Editing a minibinder against a bacterial protein tyrosine phosphatase

The target is a bacterial protein tyrosine phosphatase.

Target sequence: MSGTTPGGVLFVCLGNICRSPLARAVLQHKASRRGVDHLLEVDSCGTGGWHAGDGADPRSVAVAARYGVELRHVARRFDPRSDPRRFGFIIAMDRSNIANLERAGLPPGRASLLRAFDPALAGAGPAGLEVPDPYYGGDDGFERVYAMIDTACDGLLDHVLRATRA

Starting binder: QNPLLADGANAMSYENAVEFLRIKSNEDLQDFVDLARAEGEPELARAFARVAQPGLSDEERERHIREEAELLKRKGFKPPG

The two are predicted to dock like this:
Amino acid sequence: MSGTTPGGVLFVCLGNICRSPLARAVLQHKASRRGVDHLLEVDSCGTGGWHAGDGADPRSVAVAARYGVELRHVARRFDPRSDPRRFGFIIAMDRSNIANLERAGLPPGRASLLRAFDPALAGAGPAGLEVPDPYYGGDDGFERVYAMIDTACDGLLDHVLRATRA
Amino acid sequence: QNPLLADGANAMSYENAVEFLRIKSNEDLQDFVDLARAEGEPELARAFARVAQPGLSDEERERHIREEAELLKRKGFKPPG
Repeated sequence: MSGTTPGGVLFVCLGNICRSPLARAVLQHKASRRGVDHLLEVDSCGTGGWHAGDGADPRSVAVAARYGVELRHVARRFDPRSDPRRFGFIIAMDRSNIANLERAGLPPGRASLLRAFDPALAGAGPAGLEVPDPYYGGDDGFERVYAMIDTACDGLLDHVLRATRA
Repeated sequence: QNPLLADGANAMSYENAVEFLRIKSNEDLQDFVDLARAEGEPELARAFARVAQPGLSDEERERHIREEAELLKRKGFKPPG
């Protein structure tokens, strides 16, 4: 039996209903289409707990469906006792998410910004690597967020697969 | 059709309002002040500004958080996702 351990990826945003569930669904979809989903364990969570138990935002479900991506979700809060041990790749949407993860006990340097994996953004500083929270905006915000996530997840998947094969 | 306010059923609990105000930095809350003003919600804007007030001790900030969380709940503030 192979000694390869599945790649653990945890997406993190604020409330775990808009951005991080969408990123999870997109990465999972890409892995399935490439026949490599068995090499991944993908989940998502929020730095705040006020939506725990809720499904994804209907606008995230709708934008995912527009691109053929199934999104099924139950929101939860980051668990600093277990999540860092389960997931080798902790992927945040913005710098505020990282700050809140560190405040919750995550060691500095353990979380990465999702858009750091977008090859078109090589050399950008952290301010240029954020996925903005679309929650209070209109549907165009969700379309733009989907596009940011989609492109970054191509790069992230390649990165995780390389690490898993090693 | 105010994006900052819940349309009924998912009103924020007091405890969730406290958590929201605690987790936000003063700079993040200033963005909410600006948004609340733009949406015609001066009471919410004042609440966010009072928590984001510079120079507060930790105890003063916590007291303001707890006082203003009552307003967020009463107004039906819709927490972000």

All structures and outcomes here are computed by a model, so real binding may differ.

Problem: What does F20L do in the binder's first helix?

Solution: The edit is predicted to be harmless but brings no gain, so it is not kept. Leucine rests against target W50 as phenylalanine did, suggesting that this contact can do without an aromatic ring. Binder P80 loses its contact with target Y135.

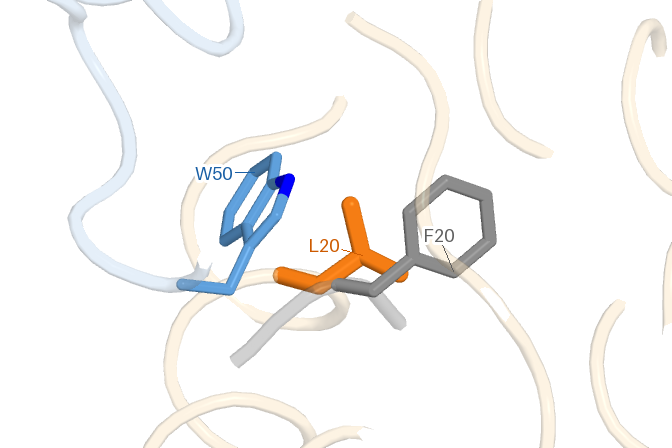
F20L beside target W50, with the old side chain in gray, the new one in orange and the target in blue. Throughout, dashed lines are the polar contacts of just the one model drawn; a bond that most other predictions lack is treated as absent in the text.

Problem: How does the starting design take N16M/P79W/P80L/G81S?

Solution: The set is predicted to be very harmful, and no reliable bound structure emerges. Originally, binder N16, P79 and P80 lie against target W50, while the backbone of binder G81 hydrogen-bonds to target G15 and N16. Replacing two rigid prolines and a tiny glycine may disrupt the C-terminal tail's fit, though no edit can be blamed alone.

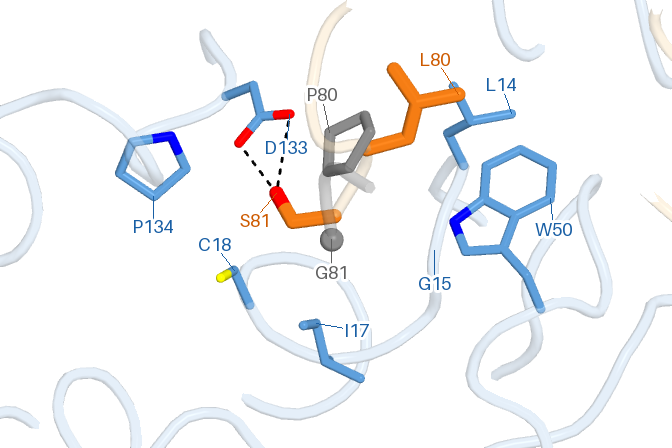
G81S and P80L near target G15, I17, C18 and W50.

Problem: What about L4Y/E19Q/P79I/P80Y?

Solution: These too are predicted to be very harmful, leaving the binder's placement uncertain. Binder L4 had touched target Y136, and E19 had formed a salt bridge with target R77. Neutral glutamine cannot supply that charge pair, and the larger tail residues may crowd target W50.

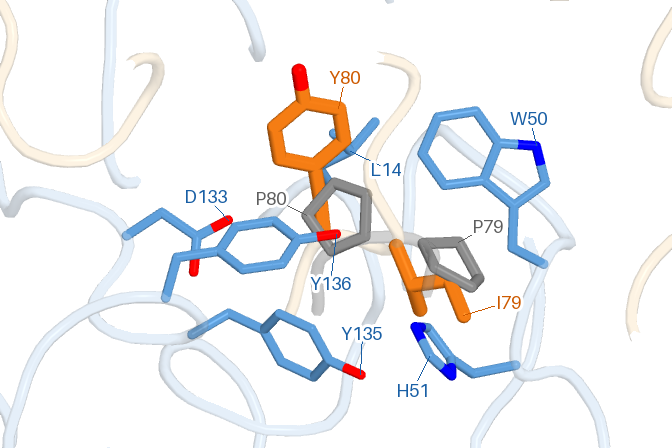
P80Y and P79I near target W50, H51, Y135 and Y136.

Problem: What happens with K24Q, in the loop after the binder's first helix?

Solution: It is predicted to be very helpful and gives the best design so far. Lysine only grazes target L14, and glutamine grazes target L14 and W50, too small a difference to explain the gain. Removing a positive charge from an arginine-bearing face's vicinity could help, but that is a guess.

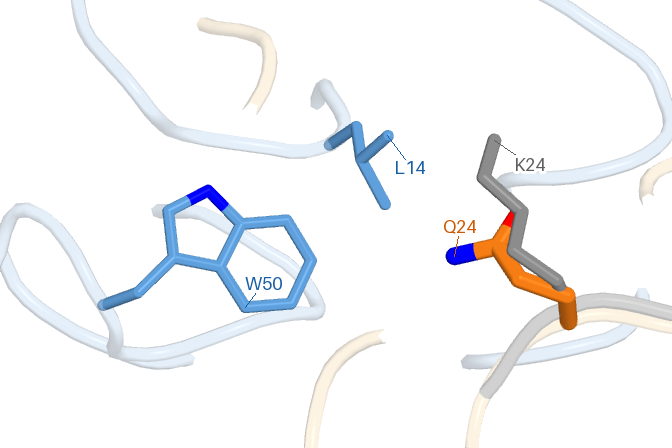
K24Q with target L14 and W50.

Problem: Starting from that design, what does L4Q/I23S/F77S/P79A do?

Solution: The combination is predicted to be severely harmful and yields no dependable complex. Binder L4 and F77 had met target Y136, I23 had covered target L14 and W50, and P79 had also touched target W50. Smaller or more polar replacements probably leave these nonpolar surfaces poorly covered.

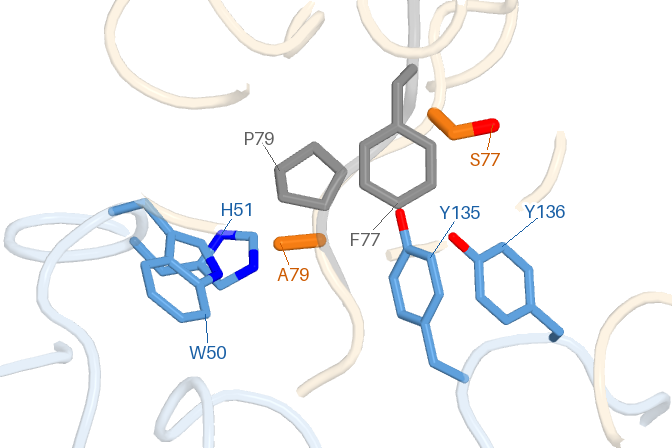
P79A and F77S near target W50, H51, Y135 and Y136.

Problem: How does E19L/L35N/F77I/P79I fare?

Solution: It is predicted to be very harmful, and the model cannot settle on a docking. Leucine cannot reproduce binder E19's salt bridge to target R77. Binder L35 and F77, both against target Y136, become polar and lose a ring, respectively, while the tail loses a proline. Any of these could matter.

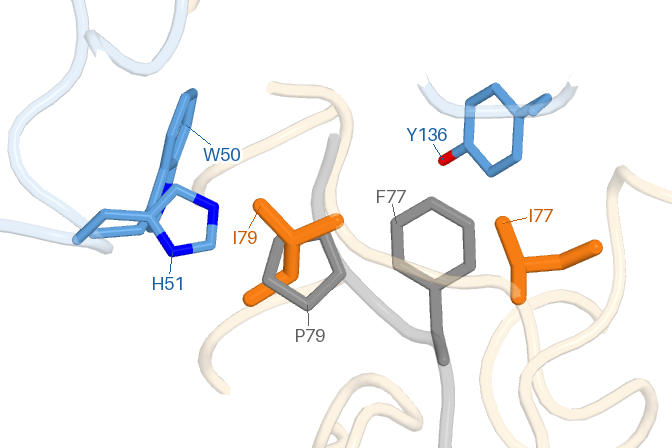
P79I and F77I near target W50, H51 and Y136.

Problem: What does K78R change in the binder's tail?

Solution: This swap is predicted to be harmless, with no real gain, and is set aside. Arginine keeps lysine's packing on target Y135 and backbone hydrogen bond to target Y136. It adds a hydrogen bond to target Y135 but approaches the positively charged target R59, so the effects may cancel.

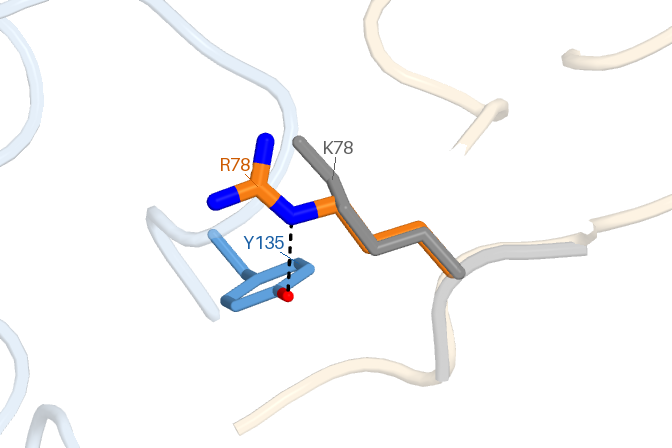
K78R beside target Y135.

Problem: What comes of L4I/F20V/I23V/L35K?

Solution: Together they are predicted to be very harmful. Binder I4 still meets target Y136 and both valines reach target W50, but V23 loses target L14, and K35 only brushes target Y136. The tail also gives up backbone hydrogen bonds to target H51 and I17. Thinner nonpolar packing may loosen the whole interface.

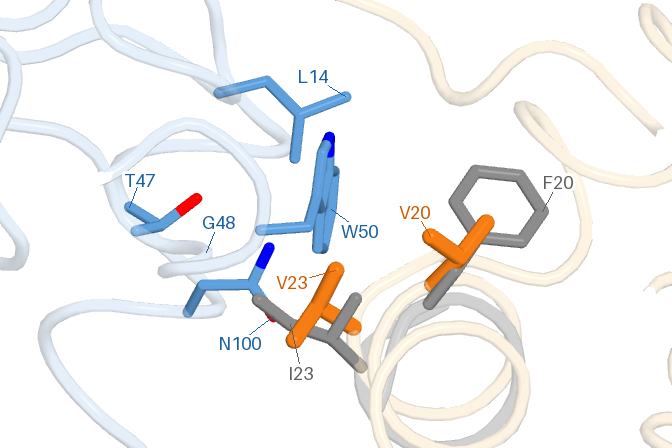
I23V and F20V near target L14, T47, W50 and N100.

Problem: What is the effect of E19M/I23N/K78E/P80L?

Solution: The set is predicted to be strongly harmful, with no trustworthy bound arrangement. It removes the binder's charged partner for target R77, makes the residue covering target L14 and W50 polar, and reverses the charge beside target Y135. It also replaces binder P80, which had nestled among target L14, W50, Y135 and Y136. Their individual costs cannot be separated.

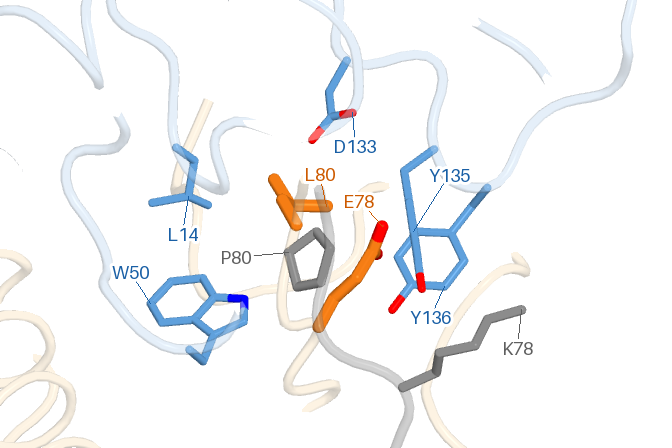
P80L and K78E near target W50, D133, Y135 and Y136.

Problem: How does the binder respond to I23L/Q30R/D34R/K78R?

Solution: The group is predicted to be helpful, and all four edits enter the best design so far. Binder L23 retains contact with target L14 and W50, adds packing on target N100, and shifts its backbone hydrogen bond from target R103 to N100. Binder R30 and R34, in the second helix, make no lasting target contact, and K78R alone made little difference. Leucine's shape is a plausible cause, but it is not tested separately.

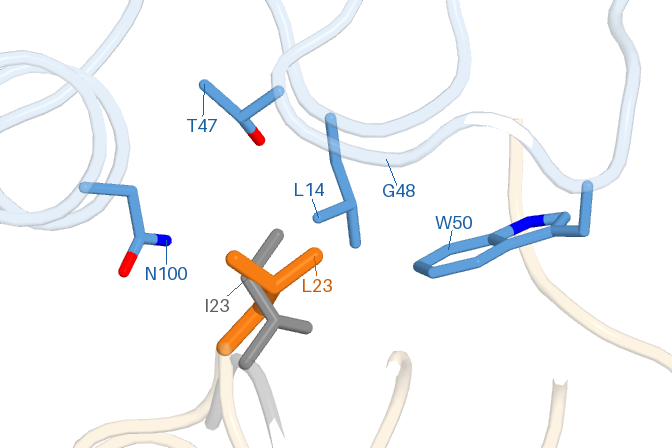
I23L among target L14, T47, W50 and N100.

Problem: Does L5I, in the binder's N-terminal loop, matter?

Solution: It is predicted to be harmless, changing little, and is not kept. Neither of these similar side chains holds a contact with the target.

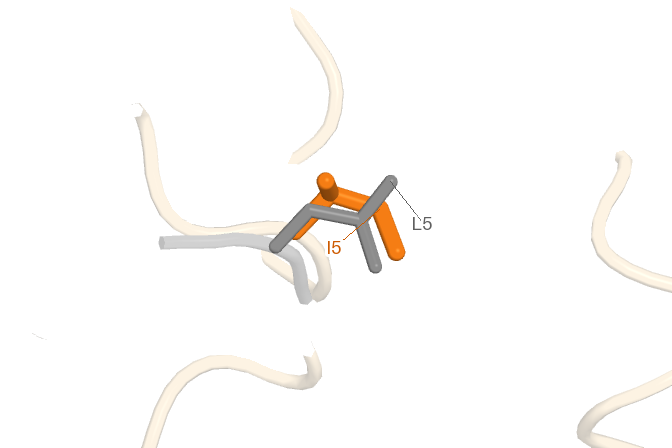
L5I, with no target residue close enough to draw.

Problem: What follows from F20Y/R78F/P79H/G81L?

Solution: These edits are predicted to be very harmful. Binder Y20 stays on target W50, but F78 loses hold of target Y135 and Y136, and H79 makes only glancing contacts. Binder L81 packs against target I17, C18, D133 and Y135, yet loses glycine's backbone hydrogen bonds to target G15, N16 and I17. Added bulk seems to displace the tail.

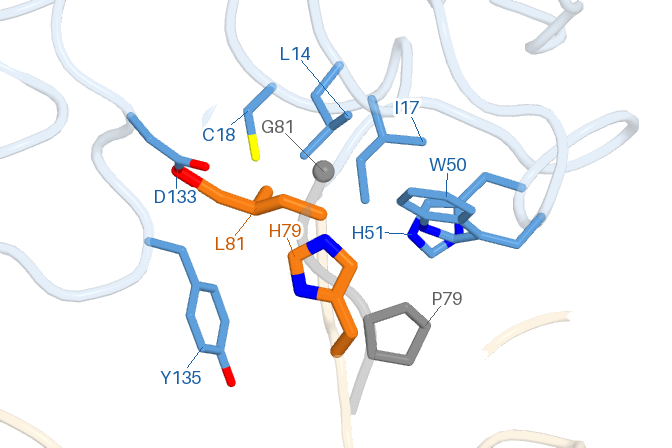
G81L and P79H near target I17, C18, W50, H51 and Y135.

Problem: What does N10D/M12V/F32Y/H64R do?

Solution: It is predicted to be helpful and becomes the best design so far. Only position 32, in the binder's second helix, steadily touches the target, with tyrosine against target Y136 just as phenylalanine was. Binder L23 gains contact with target T47, while P79 loses a backbone hydrogen bond to target Y135. These shifts do not clearly explain the improvement.

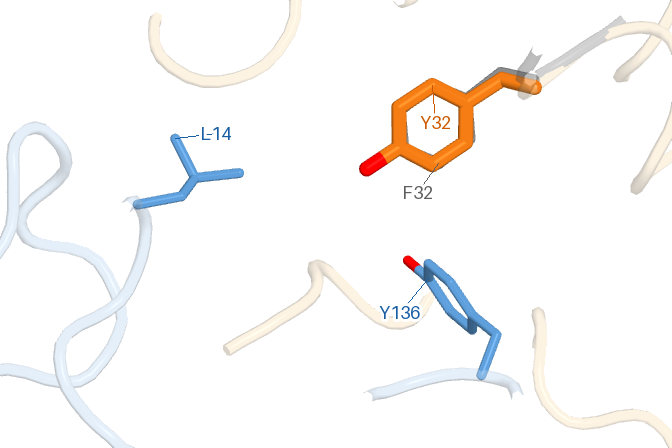
F32Y with target L14 and Y136.

Problem: How does Q24F/D28T/L35Q/P80V turn out?

Solution: The combination is predicted to be very harmful, and the binder has no convincing placement. Binder Q24 had grazed target L14, D28 had hydrogen-bonded to target S96, and L35 had leaned on target Y136. Valine may also fail to hold the shape that let binder P80 form backbone hydrogen bonds to target W50 and H51.

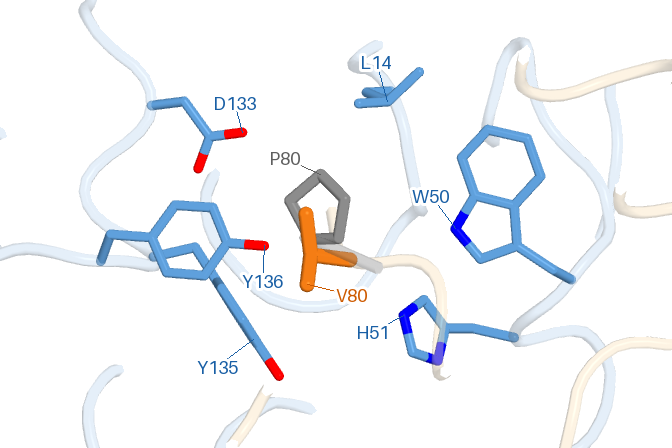
P80V near target W50, H51, Y135 and Y136.

Problem: What about L4I/D7L/P42H/G81A?

Solution: The set is predicted to be harmful and is dropped. Binder I4 still touches target Y136, and positions 7 and 42 remain without stable target contacts. Binder A81 packs on target I17, C18 and Y135, but its backbone bonds only to target G15, losing target N16 and I17. Binder F77 also leaves target Y136. Even a methyl group may unsettle the tail, although G81A is not isolated.

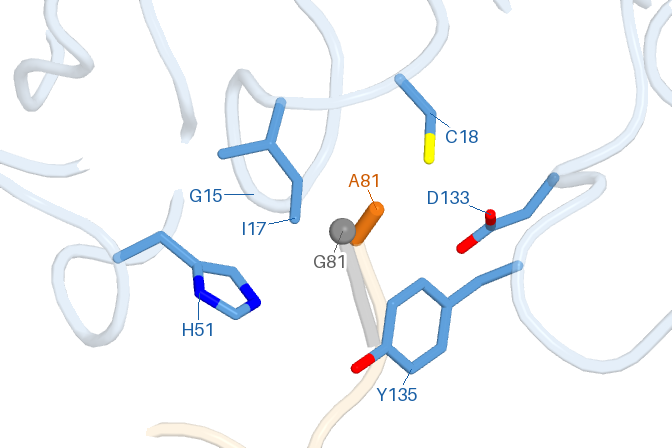
G81A near target G15, I17, C18 and Y135.

The best design overall carries N10D/M12V/I23L/K24Q/Q30R/F32Y/D34R/H64R/K78R. It is predicted to be much better than the start, with a confidently modelled interface.

Final binder: QNPLLADGADAVSYENAVEFLRLQSNEDLRDYVRLARAEGEPELARAFARVAQPGLSDEERERRIREEAELLKRKGFRPPG

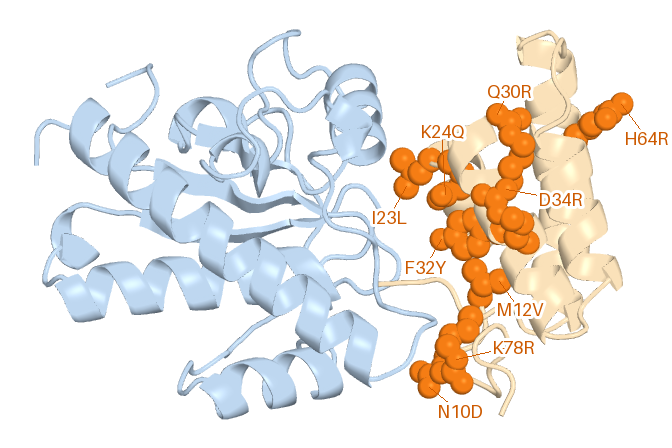
The final complex, with the target in pale blue, the binder in pale orange and changed side chains as orange spheres.

The predictions favor a binder that covers two aromatic target residues, W50 and Y136. Against target W50, they favor binder N16, phenylalanine or leucine at 20, and leucine at 23. Around target Y136, they favor nonpolar or aromatic side chains at binder positions 4, 32, 35 and 77. Binder E19 and E27 supply negative charges for target R77 and R95, and D28 hydrogen-bonds to target S96. Glutamine is preferred to lysine at binder position 24, the only gain traced to a single edit.

In the tail, the predictions favor lysine or arginine at 78, followed by P79, P80 and G81, whose backbone bonds to target G15, N16 and I17. They disfavor replacing those last three residues, removing the charge at 19, or making the nonpolar contacts smaller or polar. Those warnings all come from combined edits, so the cost of each change alone remains uncertain.